A nanobody against a mycobacterial VOC family protein

An arginine projects from a helix of the target, a VOC family protein from Mycobacteriaceae, and the starting nanobody meets it with CDR1, CDR3 and its framework at once. None of these nanobodies has been made or assayed, so structures and outcomes alike are computed.

The target sequence is MPPLTVLELYVSDLERSRRFYTCLGLTFTREQYGDRPVHYATLVDGDIILRLLPAGEGPPTRTRLGFALTSPGAVAETVGATRYSVKDRRGMLLTALDPDGNVVELTSLTDFERDFGRSASPDA

The starting nanobody is QVQLVETGGGLVQPGGSLKLSCAASGSTFRFSLMGWYRQAPGKQRELVATMTSNGIIDSEDSVKGRFTISRDNAKNTVYLQMNSLKPEDTAVYYCNAFRKGSGIGDYWGQGTQVTVSS

The predicted pose of the binder on its target:
């Protein structure tokens, strides 16, 4: 089973997006390859590189991301997350919008491990 | 309606220390990502350090080991302890509070000048 190794987000405001994802507990390294624009990179869960890159003249990324967090409540308050019920799952899904309108799902690590072991993982 | 006020800047010799404070008014502090940024003349504003509401720190490599961010939620205050100061640390230091809700996500202070010179 091949692992996912890299995910890149093209963003309209690099520093604001860095601040948003830092709220989830990620820490970023500033990188620049040659004459290309500065970007940020972090290692998610020890295995996946998340990069934030300036979109420039192109459209920012449109997607949905999910994070399992130890304590999503305080993060949810910081990022303005909304709660709603998800059919066929126990509990509530917390979602927020990142600075470019990407949906970011937040769950507790405990609930994610319980639901993954007993039911299908949450989907977008 | 949210104000951030930085204090503690000043003139210091190389190798010296300063402690910056940023007092927040209003209810945004406890759940905000709090941070320090700096801007030298003719340069872009750059990150120094941030701290999440639950204490996770992110800081620029050039200040790691020399600068320490901390917060006191009871006083709605974030601090930057700056040790081993170098002339290249000379800048205006800004406090930032980030909290995305239904309103504005970023709040900035007016800045405090730090000058490192012999």
């Amino acid at each position: 089973m091949p692992p996912l190794t890299v995910l890149e987000l093209y963003v309209s405001d690099l520093e604001r997006s860095r601040r948003f994802y830092t709220c989830l507990g990620l820490t970023f390294t500033r990188e620049q390859y040659g004459d290309r624009p500065v970007h940020y990179a972090t290692l998610v869960d020890g295995d996946i590189i998340l990069r934030l890159l300036p979109a420039g003249e192109g459209p920012p990324t449109r997607t949905r991301l999910g994070f399992a967090l130890t304590s999503p409540g305080a993060v949810a308050e910081t990022v303005g997350a909304t709660r709603y019920s998800v059919k066929d799952r126990r509990g509530m899904l917390l979602t927020a919008l990142d600075p470019d309108g990407n949906v970011v799902e937040l769950t507790s690590l405990t609930d994610f491990e319980r639901d993954f072991g007993r039911s299908a993982s949450p989907d977008a | 309606q949210v104000q951030l006020v930085e204090t503690g800047g000043g003139l210091v010799q190389p190798g010296g220390s300063l402690k910056l404070s940023c007092a927040a008014s209003g209810s945004t502090f406890r759940f905000s990502l709090m941070g320090w940024y700096r801007q030298a003349p003719g340069k872009q504003r750059e990150l120094v350090a941030t701290m999440t509401s639950n204490g996770i720190i992110d800081s620029e490599d050039s200040v790691k080991g020399r600068f320490t961010i901390s917060r006191d939620n009871a006083k709605n205050t974030v601090y930057l302890q700056m040790n081993s100061l170098k002339p290249e640390d000379t800048a205006v230091y800004y406090c930032n509070a980030f909290r995305k809700g239904s309103g504005i996500g970023d709040y900035w202070g007016q800045g405090t000048q730090v000058t490192v010179s012999s």

Numbering runs sequentially along each chain, with no antibody scheme. That arginine is target R19: binder L33 and F98 lie against it, Y37 hydrogen-bonds to it, and D106 forms salt bridges with it and target R16. The site extends to a neighbouring loop and a second helix around target T78. A script picks the substitutions, and each candidate is compared with its parent, the best design so far.

The first candidate carries F98E and R99Y in CDR3. Binder F98 rests on target R19, F20 and C23, while R99 touches target T78 and holds E77 by a salt bridge and a hydrogen bond to its backbone. Predicted engagement of the target wanes sharply. No reliable pose emerges, but a carboxylate plausibly suits that largely nonpolar patch poorly, and tyrosine cannot replace the salt bridge.

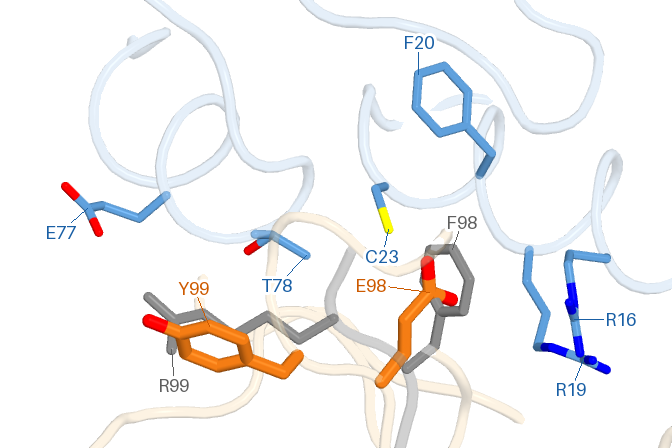
F98E and R99Y laid onto the parent's pose, with old side chains gray, new ones orange, and target residues, including R19, F20, C23 and E77, blue. In every panel, a dashed line is a polar contact in that particular model; the text follows the consensus of the predictions, so the two can differ.

Next come L33Q and I57F. Binder L33 sits against target R19, T22 and C23, whereas I57, in CDR2, only grazes target T27. On a quick pass, the pair seems to hurt predicted binding. The complex cannot be placed with confidence, so I can only suspect that a polar amide is a poor substitute for leucine on this helix.

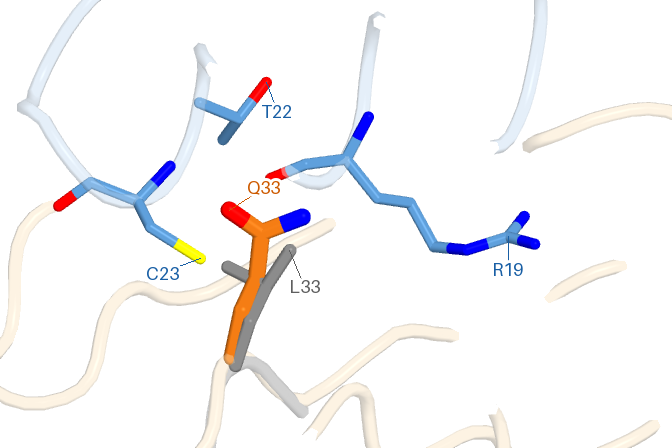
L33Q laid onto the parent's pose, beside target R19, T22 and C23.

I56N and I57Y alter neighbours in CDR2, where I56 leans on target G25 and I57 brushes target T27. The prediction is that this is likely a setback. There is no trustworthy geometry to inspect, though removing adjacent β-branched residues might unsettle the strand.

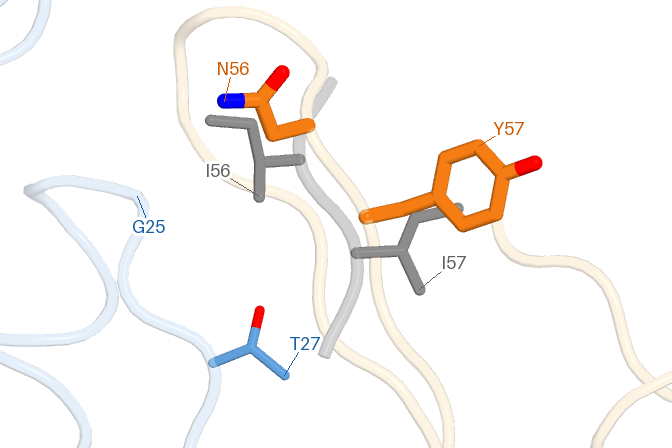
I56N and I57Y with target G25 and T27.

D58R is paired with G101F. Binder D58 forms a salt bridge with target R18, touches T27 and hydrogen-bonds to the F28 backbone; binder G101 hardly reaches target G80. Modelled engagement falls steeply, and no convincing pose is found. Placing an arginine opposite target R18 should be repulsive, although the bulky replacement for glycine may contribute too.

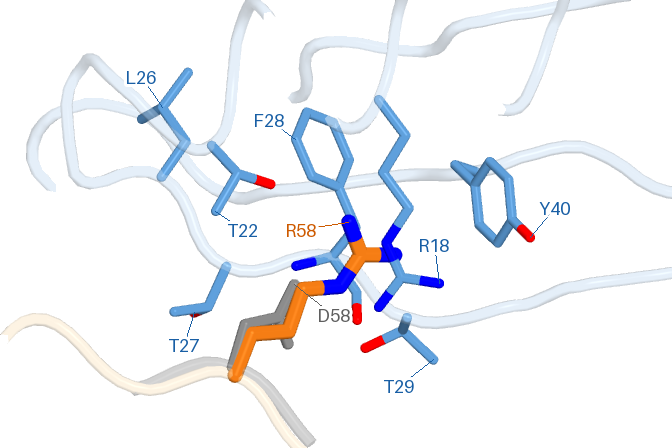
D58R laid onto the parent's pose, near target R18, T22, T27 and F28.

The next candidate combines S32D and K100L. Binder S32 skims target T78. Binder K100 pairs its backbone with those of target T78 and G80, lies on V79, and hydrogen-bonds to the backbones of L97 and D98. At first look, the substitutions seem to weaken computed binding. The pose is uncertain, and either the new acid or the lost amine could be responsible.

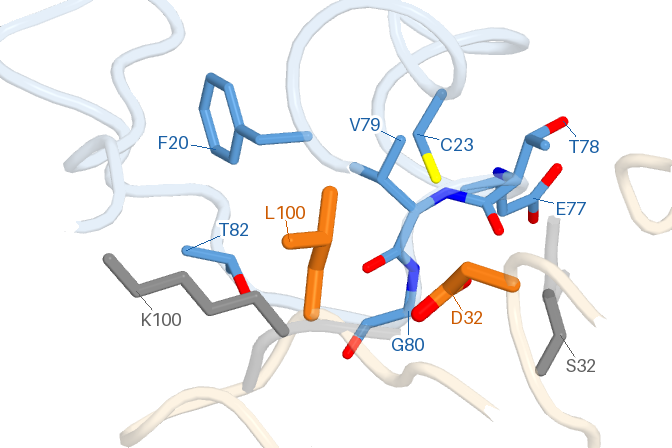
K100L and S32D near target F20, T78, V79 and G80.

Still on the starting design, N54L and I56T modify CDR2. N54 has no lasting target contact, and I56 rests on target G25. This is likely an improvement in predicted binding, and it becomes the parent. Binder L54 now reaches target S71 and A74, while T56 keeps the contact with target G25. Added nonpolar packing at the second helix is the natural explanation, though neither substitution is tried alone.

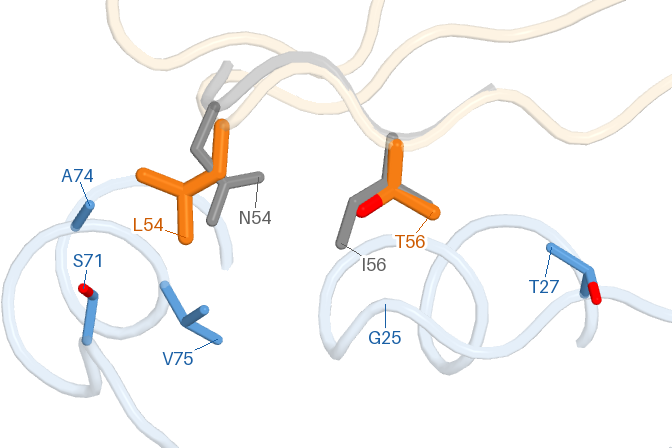
I56T and N54L with target G25, S71, A74 and V75.

G103T and G105E replace CDR3 glycines that have no steady contact with the target. Computed engagement intensifies, and both are carried forward. Neither new residue settles on the target, but binder S53 gains a hydrogen bond to target T78, binder L54 reaches target V75, and binder K100 meets target F20. The effect looks indirect, perhaps through a less flexible loop.

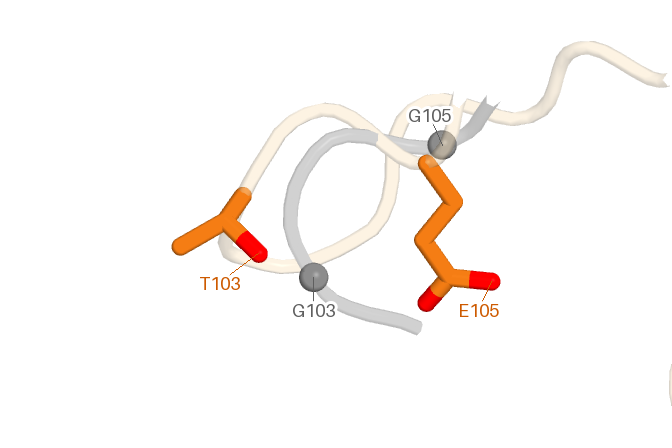
G105E and G103T, with no target residue close enough to draw.

L33H and D58L follow. In this parent, L33 lies on target R19, T22 and C23, and D58 touches target T27 and bonds to the F28 backbone. A quick reading suggests severe harm to predicted binding. No dependable pose results. Leucine's side chain cannot accept that hydrogen bond, and histidine may fit the helix badly, so both are suspect.

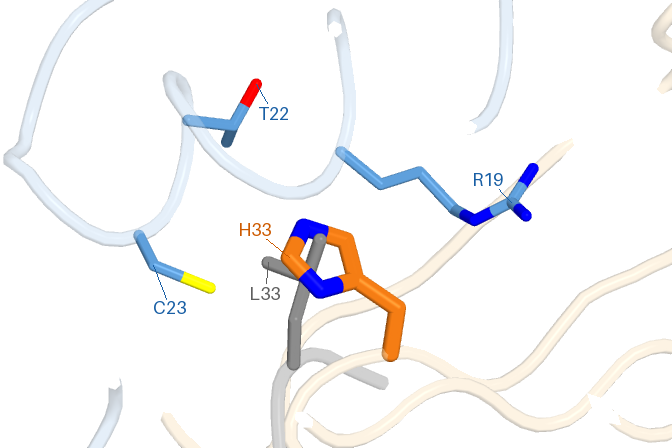
L33H beside target R19, T22 and C23.

F98W and K100L come together in CDR3. F98 covers target R19, F20 and C23; K100 touches target F20 and V79 and pairs with the T78 and G80 backbones. The model makes this a likely major setback. W98 keeps the old contacts and adds target T78, while L100 keeps the backbone pairing and target V79 but leaves F20. Binder D58 gains a bond to target T22, yet binder L33, S53 and L54 lose target T22, T78 and V75, respectively. The larger ring may be nudging the other loops away.

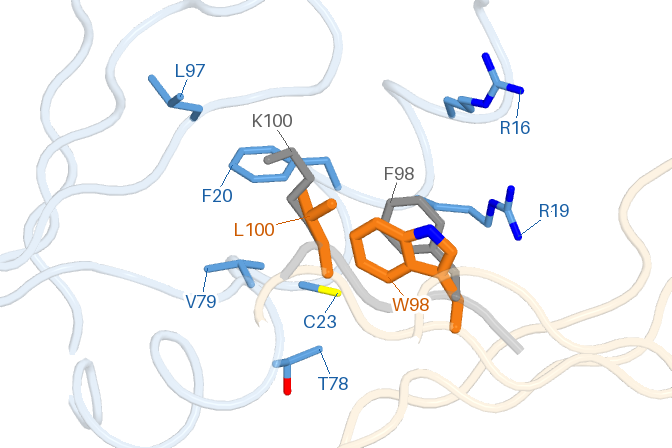
K100L and F98W among target R19, F20, C23, T78 and V79.

R30T and K100I change a CDR1 residue with no stable contact and that same lysine, lying on target F20 and V79. Predicted engagement strengthens, making this the new parent. T30 stays off the target, while I100 nestles against target F20, C23 and V79 without the former backbone pairing. Binder S32 now bonds to the target T78 backbone and binder Y37 to target E15, although binder F31 lets go of target E77 and T78, and binder R99 loses its bond to the target E77 backbone. Isoleucine's branching may fit this hydrophobic patch better than leucine's, but its effect is not isolated.

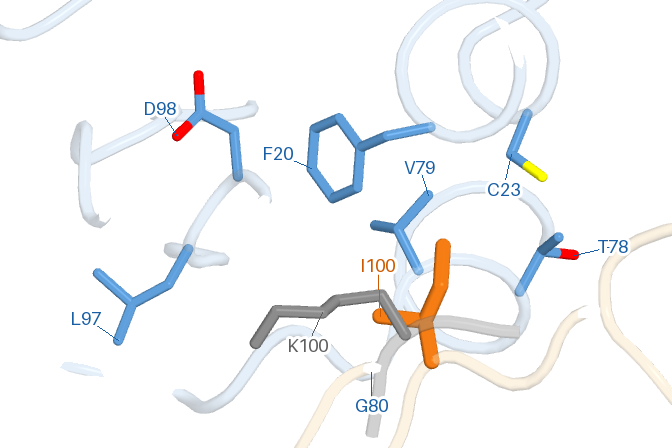
K100I with target F20, C23 and V79.

S53Y and L54Y put tyrosines where S53 hydrogen-bonds to target T78 and L54 lies on target A74 and V75. On first inspection, they seem to hurt modelled binding badly. Y53 finds no steady partner, and Y54 touches target A74 and bonds to its backbone but gives up V75. Binder L33 and T52 also leave target C23, and binder T50 loses its hydrogen bond to target R18. The rings together are probably too bulky here.

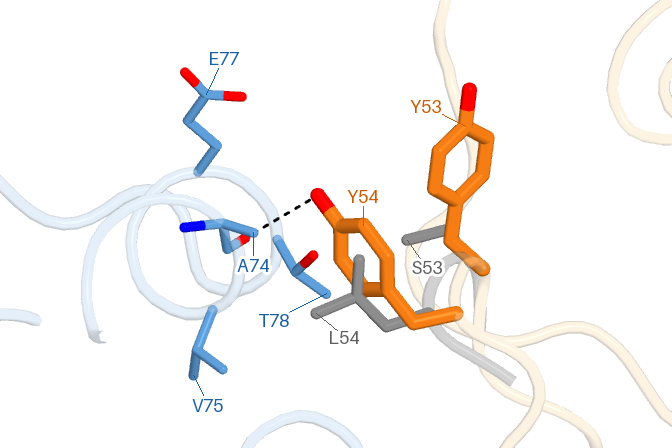
L54Y and S53Y beside target A74, V75 and T78.

L33F and D58E enlarge both side chains while preserving their character. L33 contacts target R19, T22 and C23, and D58 now engages target R18, T22, T27 and F28. The expected result is a large setback. E58 retains all of the aspartate's interactions, but F33 keeps only target R19. The hydrogen bonds from binder Y37 to target E15 and binder T50 to target R18 disappear, as does the contact of binder T56 with target G25. I suspect the phenyl ring, though the longer acid could also shift the binder.

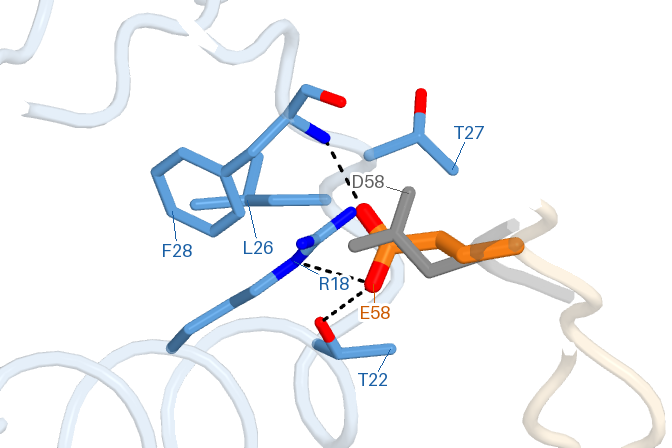
D58E with target R18, T22, T27 and F28.

With L33N and N96S, the leucine on target R19, T22 and C23 changes alongside a CDR3 asparagine that also lies against target R19. Engagement wanes in the prediction. N33 only grazes target C23 and T78, and S96 scarcely meets target R19. Binder D58 loses its bond to target T22, and binder F98 slips off target C23. These small polar residues probably leave the helix poorly covered.

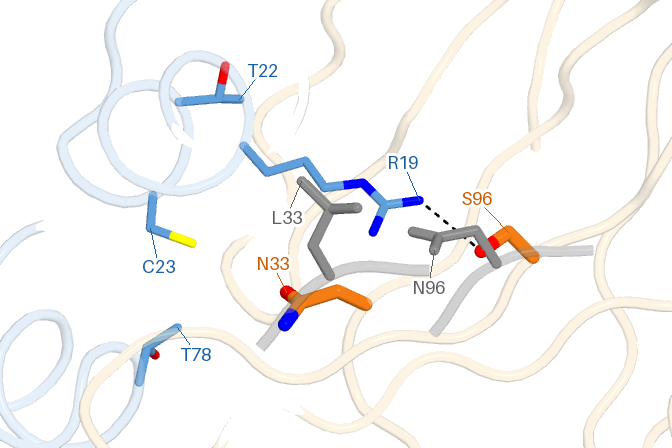
L33N and N96S near target R19, T22, C23 and T78.

L33I and F98Y alter residues that share target R19 and C23, with L33 also on target T22 and F98 on target F20. A quick pass suggests reduced binding in the model. I33 loses target T22, and Y98 keeps only target R19. Binder N96 gains a hydrogen bond to that arginine, but binder Y37 loses its packing against target E15, and binder L47 and T50 lose their holds on target R18. This surface appears sensitive even to a moved methyl or an added hydroxyl.

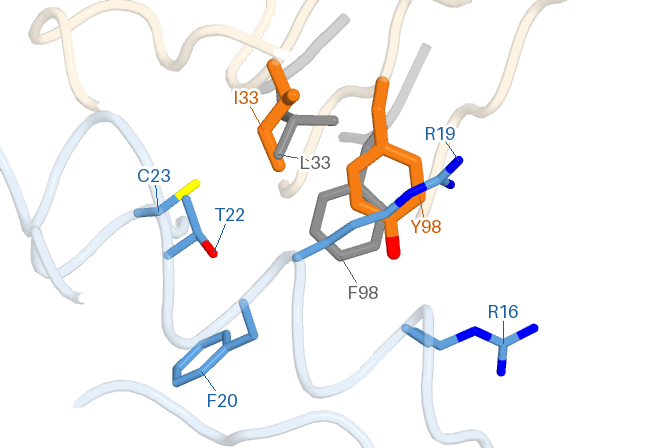
L33I and F98Y against target R19, F20, T22 and C23.

S32N and I57P replace a serine that touches target T78 and bonds to its backbone, and an isoleucine at the edge of target T27. Computationally, this is likely a setback. N32 preserves the serine's interactions, while P57 has no stable contact. Binder T50 loses its bond to target R18, and binder T52 leaves target T22 and C23, which suggests that proline distorts CDR2.

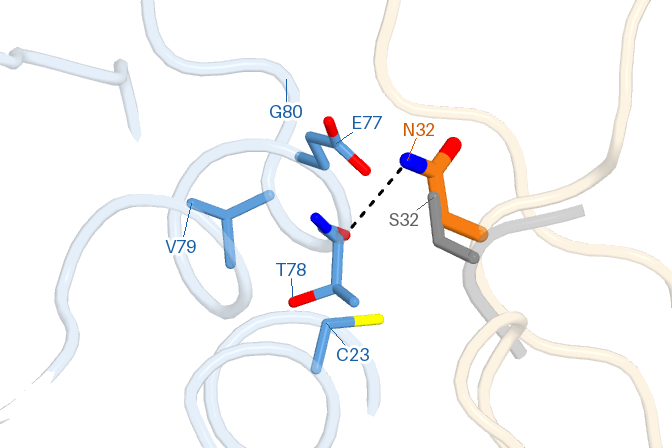
S32N near target E77, T78 and V79.

The best design is the candidate that introduces R30T and K100I, inheriting N54L, I56T, G103T and G105E. It is predicted to bind far better than the start, with moderate confidence in the modelled interface.

Its sequence is QVQLVETGGGLVQPGGSLKLSCAASGSTFTFSLMGWYRQAPGKQRELVATMTSLGTIDSEDSVKGRFTISRDNAKNTVYLQMNSLKPEDTAVYYCNAFRIGSTIEDYWGQGTQVTVSS

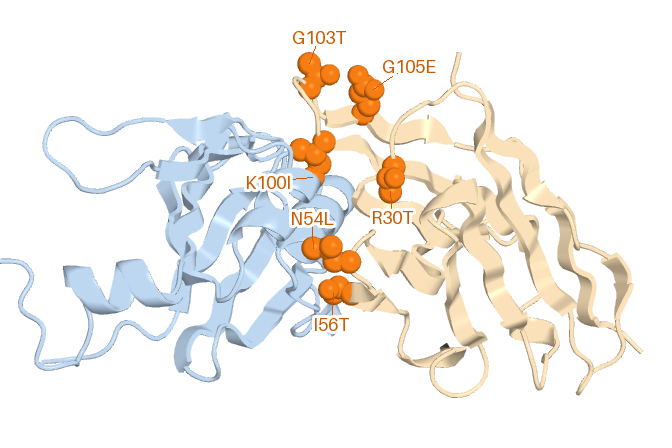
The final complex, with the target pale blue, the binder pale orange, and side chains that differ from the start as orange spheres.

The predictions favor closely fitted hydrophobic side chains at the centre: binder L33 and F98 on the target helix bearing R19 and C23, and binder I100 reaching target F20, C23 and V79. Leucine at binder position 54 extends the packing to target A74 and V75. Around this core they favor polar partners, with binder D58 opposite target R18, binder D106 opposite target R16 and R19, and hydrogen bonds from binder S32, Y37, T50 and S53. Threonine and glutamate at binder positions 103 and 105 seem to help indirectly.

They disfavor polar or larger residues at binder positions 33 and 98, loss of the acid at 58, paired tyrosines at 53 and 54, and aromatics or proline at 57. Every candidate replacing binder L33 fares worse, even with isoleucine. Because all substitutions come in pairs, each preference remains an inference.